# Nanobody variants against the copper-binding protein of Sphingomonas parva

Target sequence, possibly a single domain of the protein: MLAACNNSNQDTPEANAQGAPAATSATADQTFAGSGTVTRVEGKDVTISHGAVEAAGWPAMTMTFTAERPELATSVKAGDRVSFEFRKSGGGATLTSISKP

Starting nanobody, numbered sequentially along the chain: DVQLVESGGGLVHPGGSLRLSCAASGRTSSIKVSGWFRQAPGKDREFVAAIIVSIGEPYYADSVQGRFTISRDNDKNSVYLQMNSLKPEDTAVYYCAAKKELIADFREEKYDYWGRGTQVTVSS

A model of the two together, with the target as the first chain:
């Protein structure tokens, strides 16, 4: 029995979701960082072809982020290589910083 | 062109469960995000849940987090909302919605396609 694992898929005896995945309270948002190439900017929406964001469980993909402030979007243009951060919450994923190296 | 058809609504007692389904037809490969909104009588339509179809990434309104689960079955072009621990406040018409843009911004004006809605009533 040892281990019982897991039935289970296994493994994680520690509460790696630290308390339930649903973290639940209204402050469950997290900030993540990624890098990639801007492919389009329209208004506050910035589309980025980015590498994997491992902490969020995202593969490399192309996704549009709404900038939380307009100047984030106006600071870049298609073709720019960028590093960026976004906040993930129940209401979505919002770009919180973006810069060219 | 895409059409969305909801099913699974009905009457249930508080504490009960329901599972809503949304079947998509037409040019379904254009859909990047699917989800659910609801509108209670006398209130504005509000976001409930969404899923990024390609990676199965879910998002939930705070009021349903932990009680509702959205999922998808890409082979059937369908999205589901499992609603557990239902409360009278969950009573509403539930609408399936979908959009072509891959963006995690779930304001209703971002959505391109809408179903006709299915009634969910939670009452003793």
């Amino acid at each position: 029995m040892l281990a019982a694992c897991n039935n289970s898929n296994q493994d994680t005896p520690e509460a790696n979701a630290q308390g339930a995945p649903a973290a639940t309270s209204a402050t469950a948002d997290q900030t993540f960082a990624g890098s990639g190439t801007v492919t389009r900017v329209e208004g506050k929406d910035v589309t980025i072809s980015h590498g994997a964001v491992e902490a969020a469980g995202w593969p490399a993909m192309t996704m549009t982020f709404t900038a939380e402030r307009p100047e984030l979007a106006t600071s870049v243009k298609a073709g720019d290589r960028v590093s960026f951060e976004f906040r993930k919450s129940g209401g979505g994923a919002t770009l919180t910083s973006i810069s060219k190296p | 062109d895409v059409q969305l058809v909801e099913s699974g609504g009905g009457l249930v007692h508080p504490g009960g469960s329901l599972r809503l389904s949304c079947a998509a037809s037409g040019r379904t490969s254009s859909i990047k995000v699917s989800g659910w909104f609801r509108q209670a009588p006398g209130k504005d339509r509000e976001f409930v849940a969404a899923i990024i179809v390609s990676i199965g990434e879910p998002y939930y309104a705070d009021s349903v987090q932990g009680r509702f689960t959205i999922s998808r079955d890409n082979d059937k072009n369908s999205v589901y909302l499992q609603m557990n621990s239902l409360k009278p406040e969950d009573t509403a018409v539930y609408y399936c919605a979908a959009k072509k843009e891959l963006i995690a911004d779930f304001r209703e004006e971002k959505y391109d396609y809408w179903g006709r809605g299915t009634q969910v009533t939670v009452s003793s």

All structures and changes in binding described here are predicted by a computational model, and none is measured.

## 1. I103H

The CDR3 mutation I103H comes out far ahead of the starting design in the prediction. I103 only packs against target T64. H103 keeps that contact, also rests against target D45, and forms hydrogen bonds to D45 and T66. These target residues form a polar patch on the strands, which probably suits an imidazole ring better than a hydrocarbon side chain.

The interface also adjusts elsewhere. Binder Y59 gains packing on target G90, binder Y60 forms a backbone hydrogen bond with that glycine, and binder A104 reaches target M63. Binder E101 is no longer close to the like charge of target D45. Binder I55 and E57 give up packing on target M61 and W58, respectively. This variant becomes the baseline, the design on which further mutations are made.

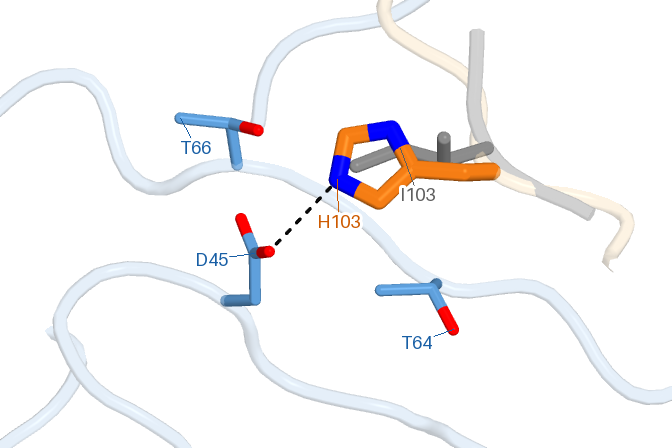
I103H beside target D45, T64 and T66, with the old side chain in gray, the new one in orange and target residues in blue. Throughout, dashed lines are the polar contacts of just the one model drawn; only those that persist from model to model count as bonds in the text.

## 2. F106H

With F106H, also in CDR3, the variant comes out far behind in the prediction. In the baseline, F106 lies against target G91 and G92 and forms a backbone hydrogen bond with G91. The model cannot place the histidine variant on the target with confidence, so there are no new contacts to compare. Glycines leave the loop backbone exposed as a surface for a flat ring, and the smaller, more polar imidazole may cover it poorly. The baseline keeps F106.

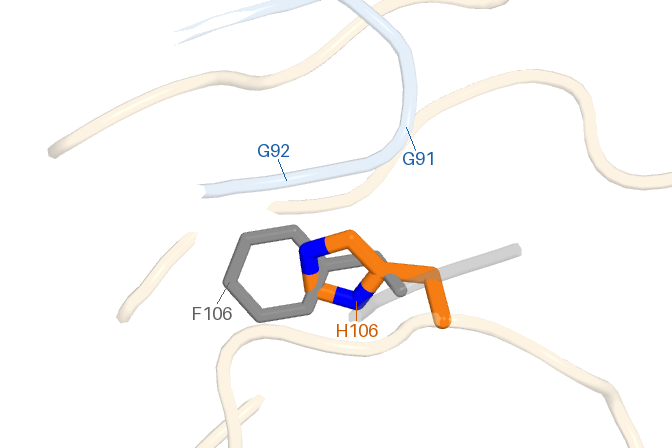
F106H with target G91 and G92.

## 3. E101K and R107Q

Together, the CDR3 mutations E101K and R107Q come out far behind the baseline in the prediction. E101 forms a salt bridge with target R40 and a hydrogen bond to T64. K101 pairs with target E42 instead and only packs against T64. R107 touches target G91, whereas Q107 has no persistent partner.

The pose shifts as well. Binder H103 loses its hydrogen bond to target D45, Y59 loses packing on target K88, and Y60 loses its backbone bond with target G90. Binder E57, H103 and A104 gain packing on target W58, F65 and G92, respectively. The new salt bridge and packing apparently fail to make up for the disruption, though the cost cannot be divided between the mutations. Neither is kept.

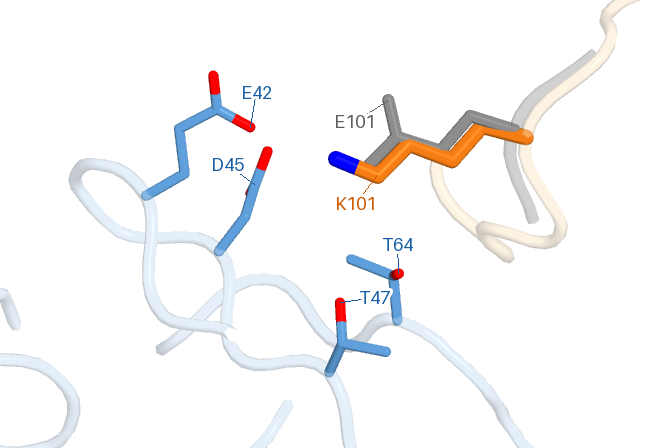
E101K near target E42, D45, T47 and T64, with the old binder laid onto the new pose.

## 4. Y59H

In the prediction, the CDR2 mutation Y59H comes out behind. Y59 packs against target K88, G90 and G92, while H59 only grazes these residues and S89. The likely cause is the smaller ring: tyrosine can span the lysine side chain and the neighboring glycine-rich loop, and histidine seems to fall short. Y59 stays.

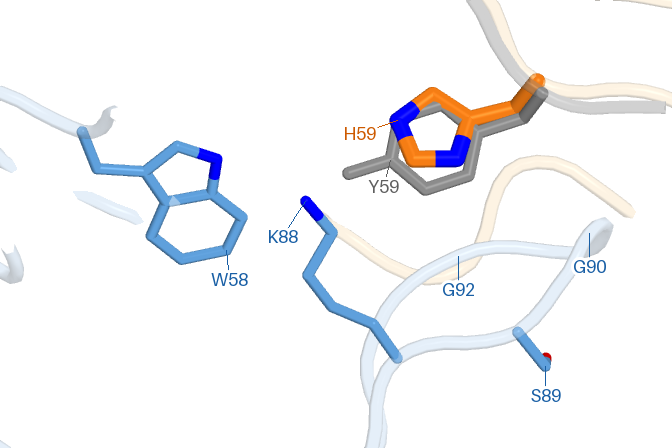
Y59H with target W58, K88, S89, G90 and G92.

## 5. A104R

Placing A104R in CDR3 gives a variant that comes out far behind in the prediction. A104 packs against target M63 and A93, and its backbone forms hydrogen bonds with T64 and A93. With arginine, no reliable binding pose emerges. A plausible explanation is that a bulky, charged guanidinium group is costly to bury among nonpolar neighbors, especially where the backbone holds the residue close to the target. The mutation is dropped.

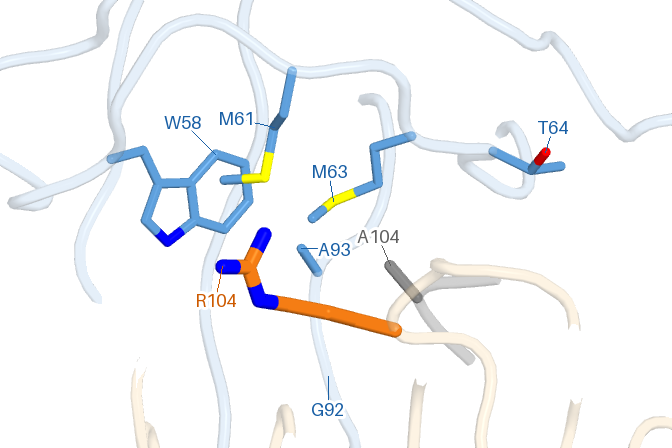
A104R among target W58, M61, M63, T64, G92 and A93, with the variant laid onto the baseline pose.

## 6. Y59K and D105Q

The variant combining Y59K in CDR2 with D105Q in CDR3 comes out far behind in the prediction. In the baseline, Y59 covers target K88, G90 and G92, while D105 makes only glancing contact with target T66 and G91. The variant's position on the target is uncertain. Lysine removes the aromatic face and could put a positive charge beside target K88, which would fit the loss seen with Y59H, but D105Q may also contribute. The baseline is unchanged.

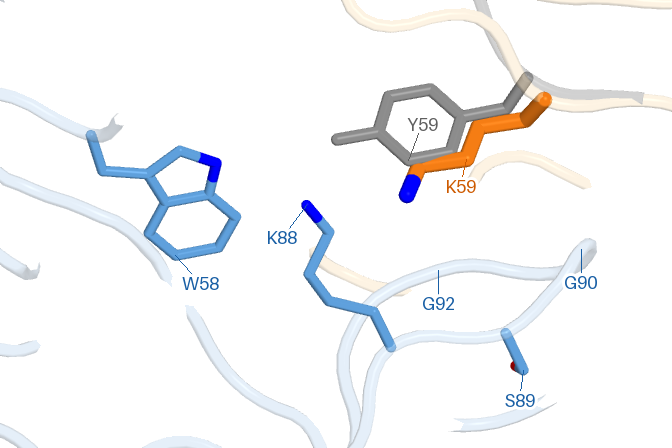
Y59K with target W58, K88, S89, G90 and G92.

## 7. L102F and D105S

L102F and D105S, both in CDR3, come out far behind as a pair in the prediction, and the model settles on no convincing complex. In the baseline, L102 packs against target M63 and forms a backbone hydrogen bond with T64, much as neighboring strands pair in a sheet. A rigid phenyl ring might disturb that close approach. Serine also shortens the side chain at 105, which only brushes target T66 and G91, and the two effects cannot be separated. Both mutations are discarded.

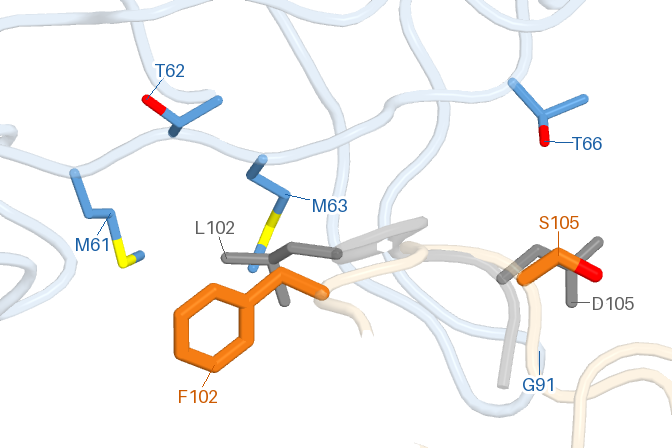
L102F and D105S with target M61, T62, M63, T66 and G91.

## 8. L102V and A104S

The prediction has L102V with A104S coming out far behind the baseline. L102 and A104 both pack against target M63 and both form backbone hydrogen bonds with T64, with A104 also holding target A93. The variant yields no dependable pose. Valine shortens one nonpolar side chain and serine makes the other polar, so the pair may weaken the packing around M63 from both sides. Neither is carried forward.

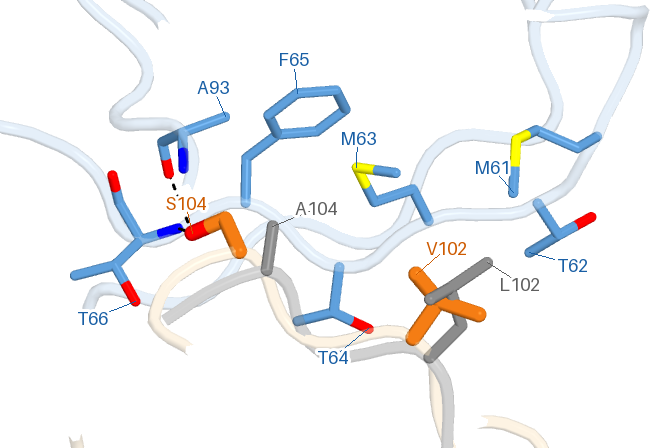
A104S and L102V with target M61, T62, M63, T64, F65, T66 and A93.

## 9. Y59S and L102I

Combining Y59S with L102I gives a variant that comes out far behind in the prediction. I102 preserves leucine's packing on target M63 and its backbone bond with T64. S59, however, gives up tyrosine's packing on target K88, G90 and G92 and merely skims G91.

Its neighbors lose their hold too. Binder E57 loses its hydrogen bond to target W58 and its salt bridge with K88, and binder Y60 loses its backbone bond with target G90. Binder I55, A104 and D105 pick up packing on target M61, F65 and G92, respectively. The losses cluster around position 59, which suggests that the tyrosine steadies this part of CDR2, although the variant does not isolate it. The baseline stands.

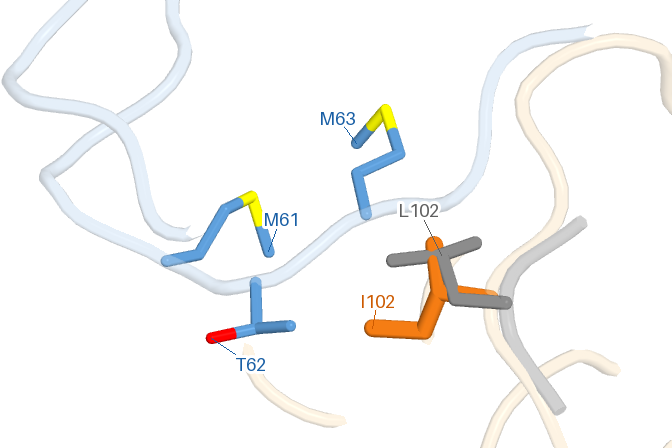
L102I with target M61, T62 and M63.

## 10. I55D and D105G

With I55D in CDR2 and D105G in CDR3, the design comes out far behind in the prediction. In the baseline, I55 packs against target W58 and P59, and D105 lightly touches target T66 and G91. The variant cannot be positioned with any certainty. Aspartate brings a charge to a nonpolar patch, while glycine may loosen CDR3 next to its backbone hydrogen bonds. Either could be responsible, and neither is kept.

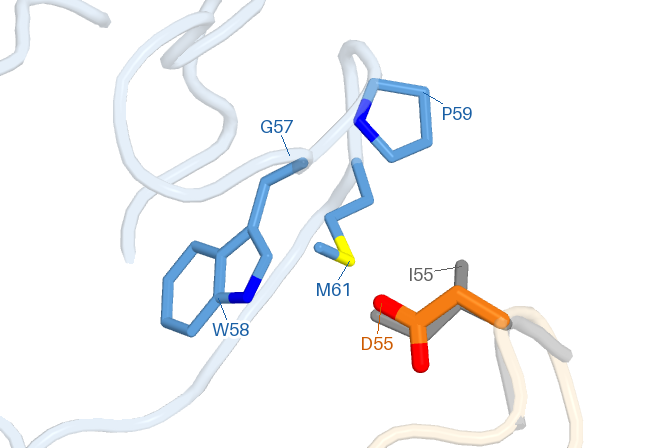
I55D near target G57, W58, P59 and M61, with the variant laid onto the baseline pose.

## 11. F106Q

F106Q comes out far behind the baseline in the prediction. The model finds no trustworthy arrangement to replace the one in which F106 packs on target G91 and G92 and bonds to the G91 backbone. Glutamine and histidine both fare badly here, although both could in principle make the same backbone bond. This suggests that the broad, nonpolar ring is what holds the residue against the glycine loop. F106 remains.

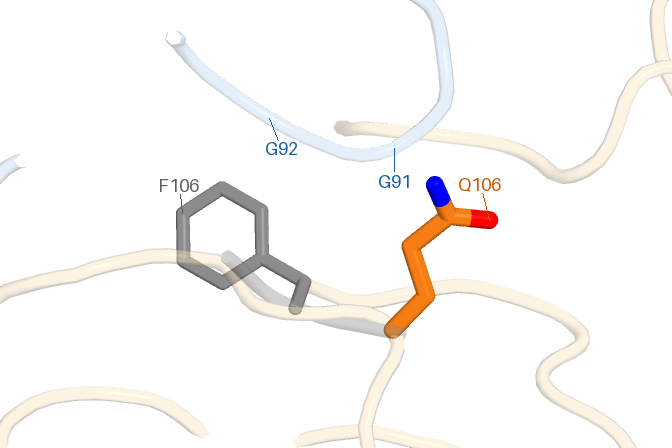
F106Q beside target G91 and G92, with the variant laid onto the baseline pose.

## 12. K99M and D105N

The CDR3 pair K99M and D105N comes out ahead in the prediction. Position 99 makes no lasting contact with the target as either lysine or methionine, and N105 brushes target T66 and G91 just as D105 does. Elsewhere, binder K110 gains a salt bridge with target D45, while binder E101 and H103 lose their hydrogen bonds to target T64 and T66, respectively.

These contacts do not clearly explain the gain. Removing a negative charge near target D45 may help, or methionine may support the shape of CDR3, but neither mutation can be credited alone. Both enter the new baseline.

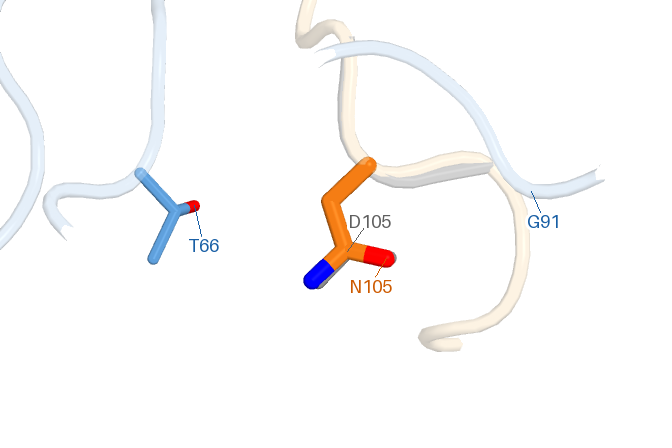
D105N with target T66 and G91.

## 13. I55M and E101D

Against the updated baseline, I55M with E101D comes out behind in the prediction. M55 keeps isoleucine's packing on target P59 and M61 and adds W58. D101 loses the salt bridge that E101 makes with target R40 and finds no other stable contact. Aspartate has the same charge but is one methylene shorter, so it probably cannot reach the arginine. That loss may outweigh the added packing, though a cost from methionine is not excluded. Both mutations are set aside.

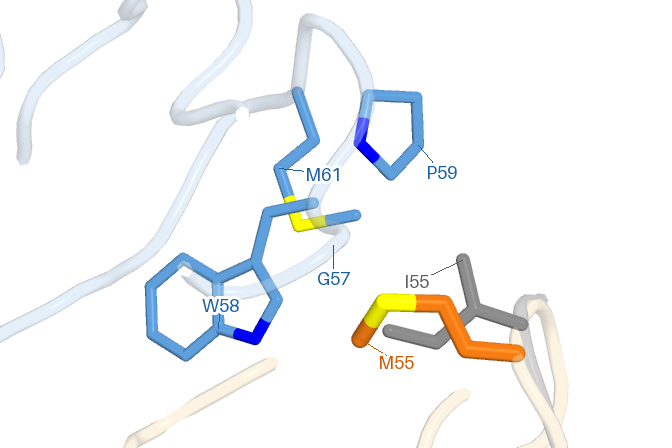
I55M with target G57, W58, P59 and M61.

## 14. L102I

On its own, L102I comes out about level with the baseline in the prediction. Like leucine, isoleucine packs against target M63 and keeps the backbone hydrogen bond with T64, although binder F106 loses its backbone bond with target G91. The site seems to accept either of these equally sized aliphatic residues. This points further to Y59S as the main liability in variant 9, albeit on a different baseline. With no clear gain, L102 is retained.

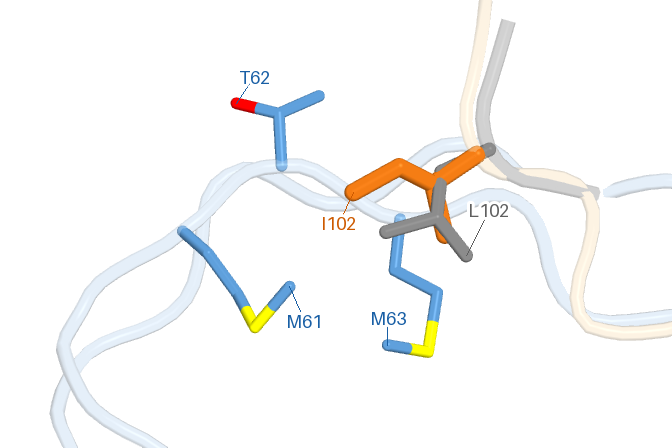
L102I beside target M61, T62 and M63.

## 15. A104M

The variant carrying A104M comes out ahead of the baseline in the prediction. M104 keeps alanine's packing on target M63 and A93, along with the backbone hydrogen bonds to T64 and A93, and extends to target W58. Its flexible, uncharged side chain appears to fill nonpolar space that alanine leaves empty. Since a long side chain can fit, the earlier result with arginine more likely reflects its charge or broad tip than length alone. A104M joins the baseline.

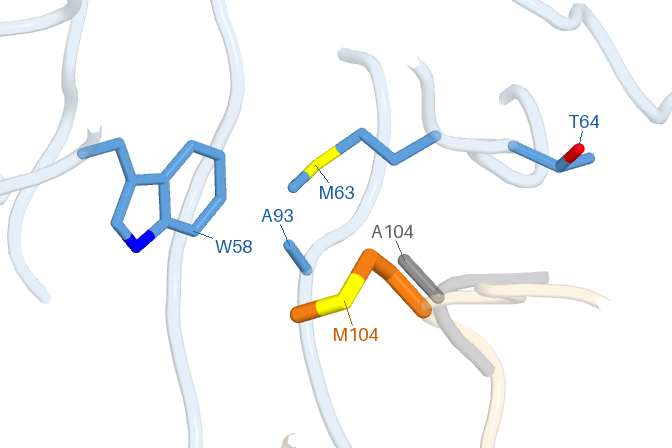
A104M with target W58, M63, T64 and A93.

## 16. H103L and N105Y

H103L together with N105Y comes out behind in the prediction. H103 packs against target D45 and T64 and forms a hydrogen bond to D45, whereas L103 keeps only the T64 packing, much like the original isoleucine. N105, which in this baseline has a hydrogen bond to target T66, gives way to a tyrosine that bonds to D45 and packs against D45 and T66. Binder I55 also gains packing on target M61.

Engaging D45 from position 105 apparently does not replace histidine's role. That reading agrees with variant 1, although tyrosine may carry a cost of its own. Neither mutation is adopted.

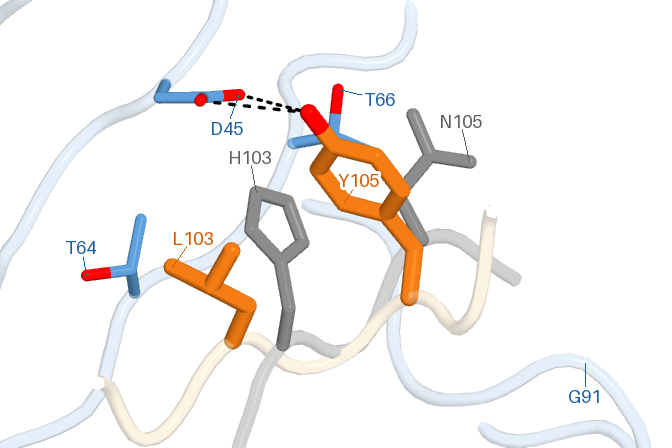
N105Y and H103L with target D45, T64, T66 and G91.

## The final design and what the target favors

The best design is variant 15, which carries K99M, I103H, A104M and D105N. It comes out far ahead of the starting nanobody in the prediction, and its interface is modelled with confidence.

Final sequence: DVQLVESGGGLVHPGGSLRLSCAASGRTSSIKVSGWFRQAPGKDREFVAAIIVSIGEPYYADSVQGRFTISRDNDKNSVYLQMNSLKPEDTAVYYCAAMKELHMNFREEKYDYWGRGTQVTVSS

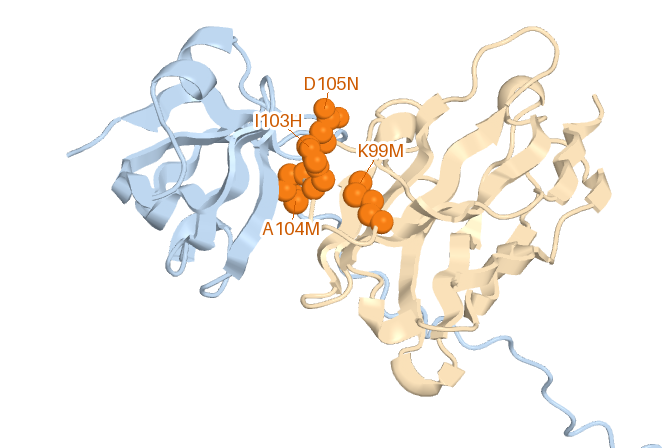
The whole final complex, with the target in pale blue, the binder in pale orange and the side chains that differ from the start as orange spheres.

The predictions favor a CDR3 whose backbone bonds to target T64 and A93 through binder positions 102 and 104, with side chains alternating in character. Position 102 suits leucine or isoleucine against target M63. Position 103 favors histidine, which can hydrogen-bond to target D45. Position 104 favors methionine, reaching across target M63 and A93 to W58. N105 bonds to target T66, but its benefit is seen only together with M99.

Around the target's glycine-rich loop, the predictions favor large aromatic rings: binder Y59 on K88, G90 and G92, and binder F106 on G91 and G92. Complementary charges surround this core, with binder E57 paired to target K88, E101 to target R40 and K110 to target D45. Binder E57 also bonds to target W58, I55 rests on target P59, and framework Q65 bonds to the backbone of target T24.

The clearest things to avoid, according to the predictions, are smaller or more polar replacements for binder Y59 and F106, and arginine at 104. Paired mutations give weaker grounds for caution about shortening or reversing the charge of E101, placing aspartate at 55, using valine or phenylalanine at 102, making 104 polar, or returning 103 to an aliphatic residue.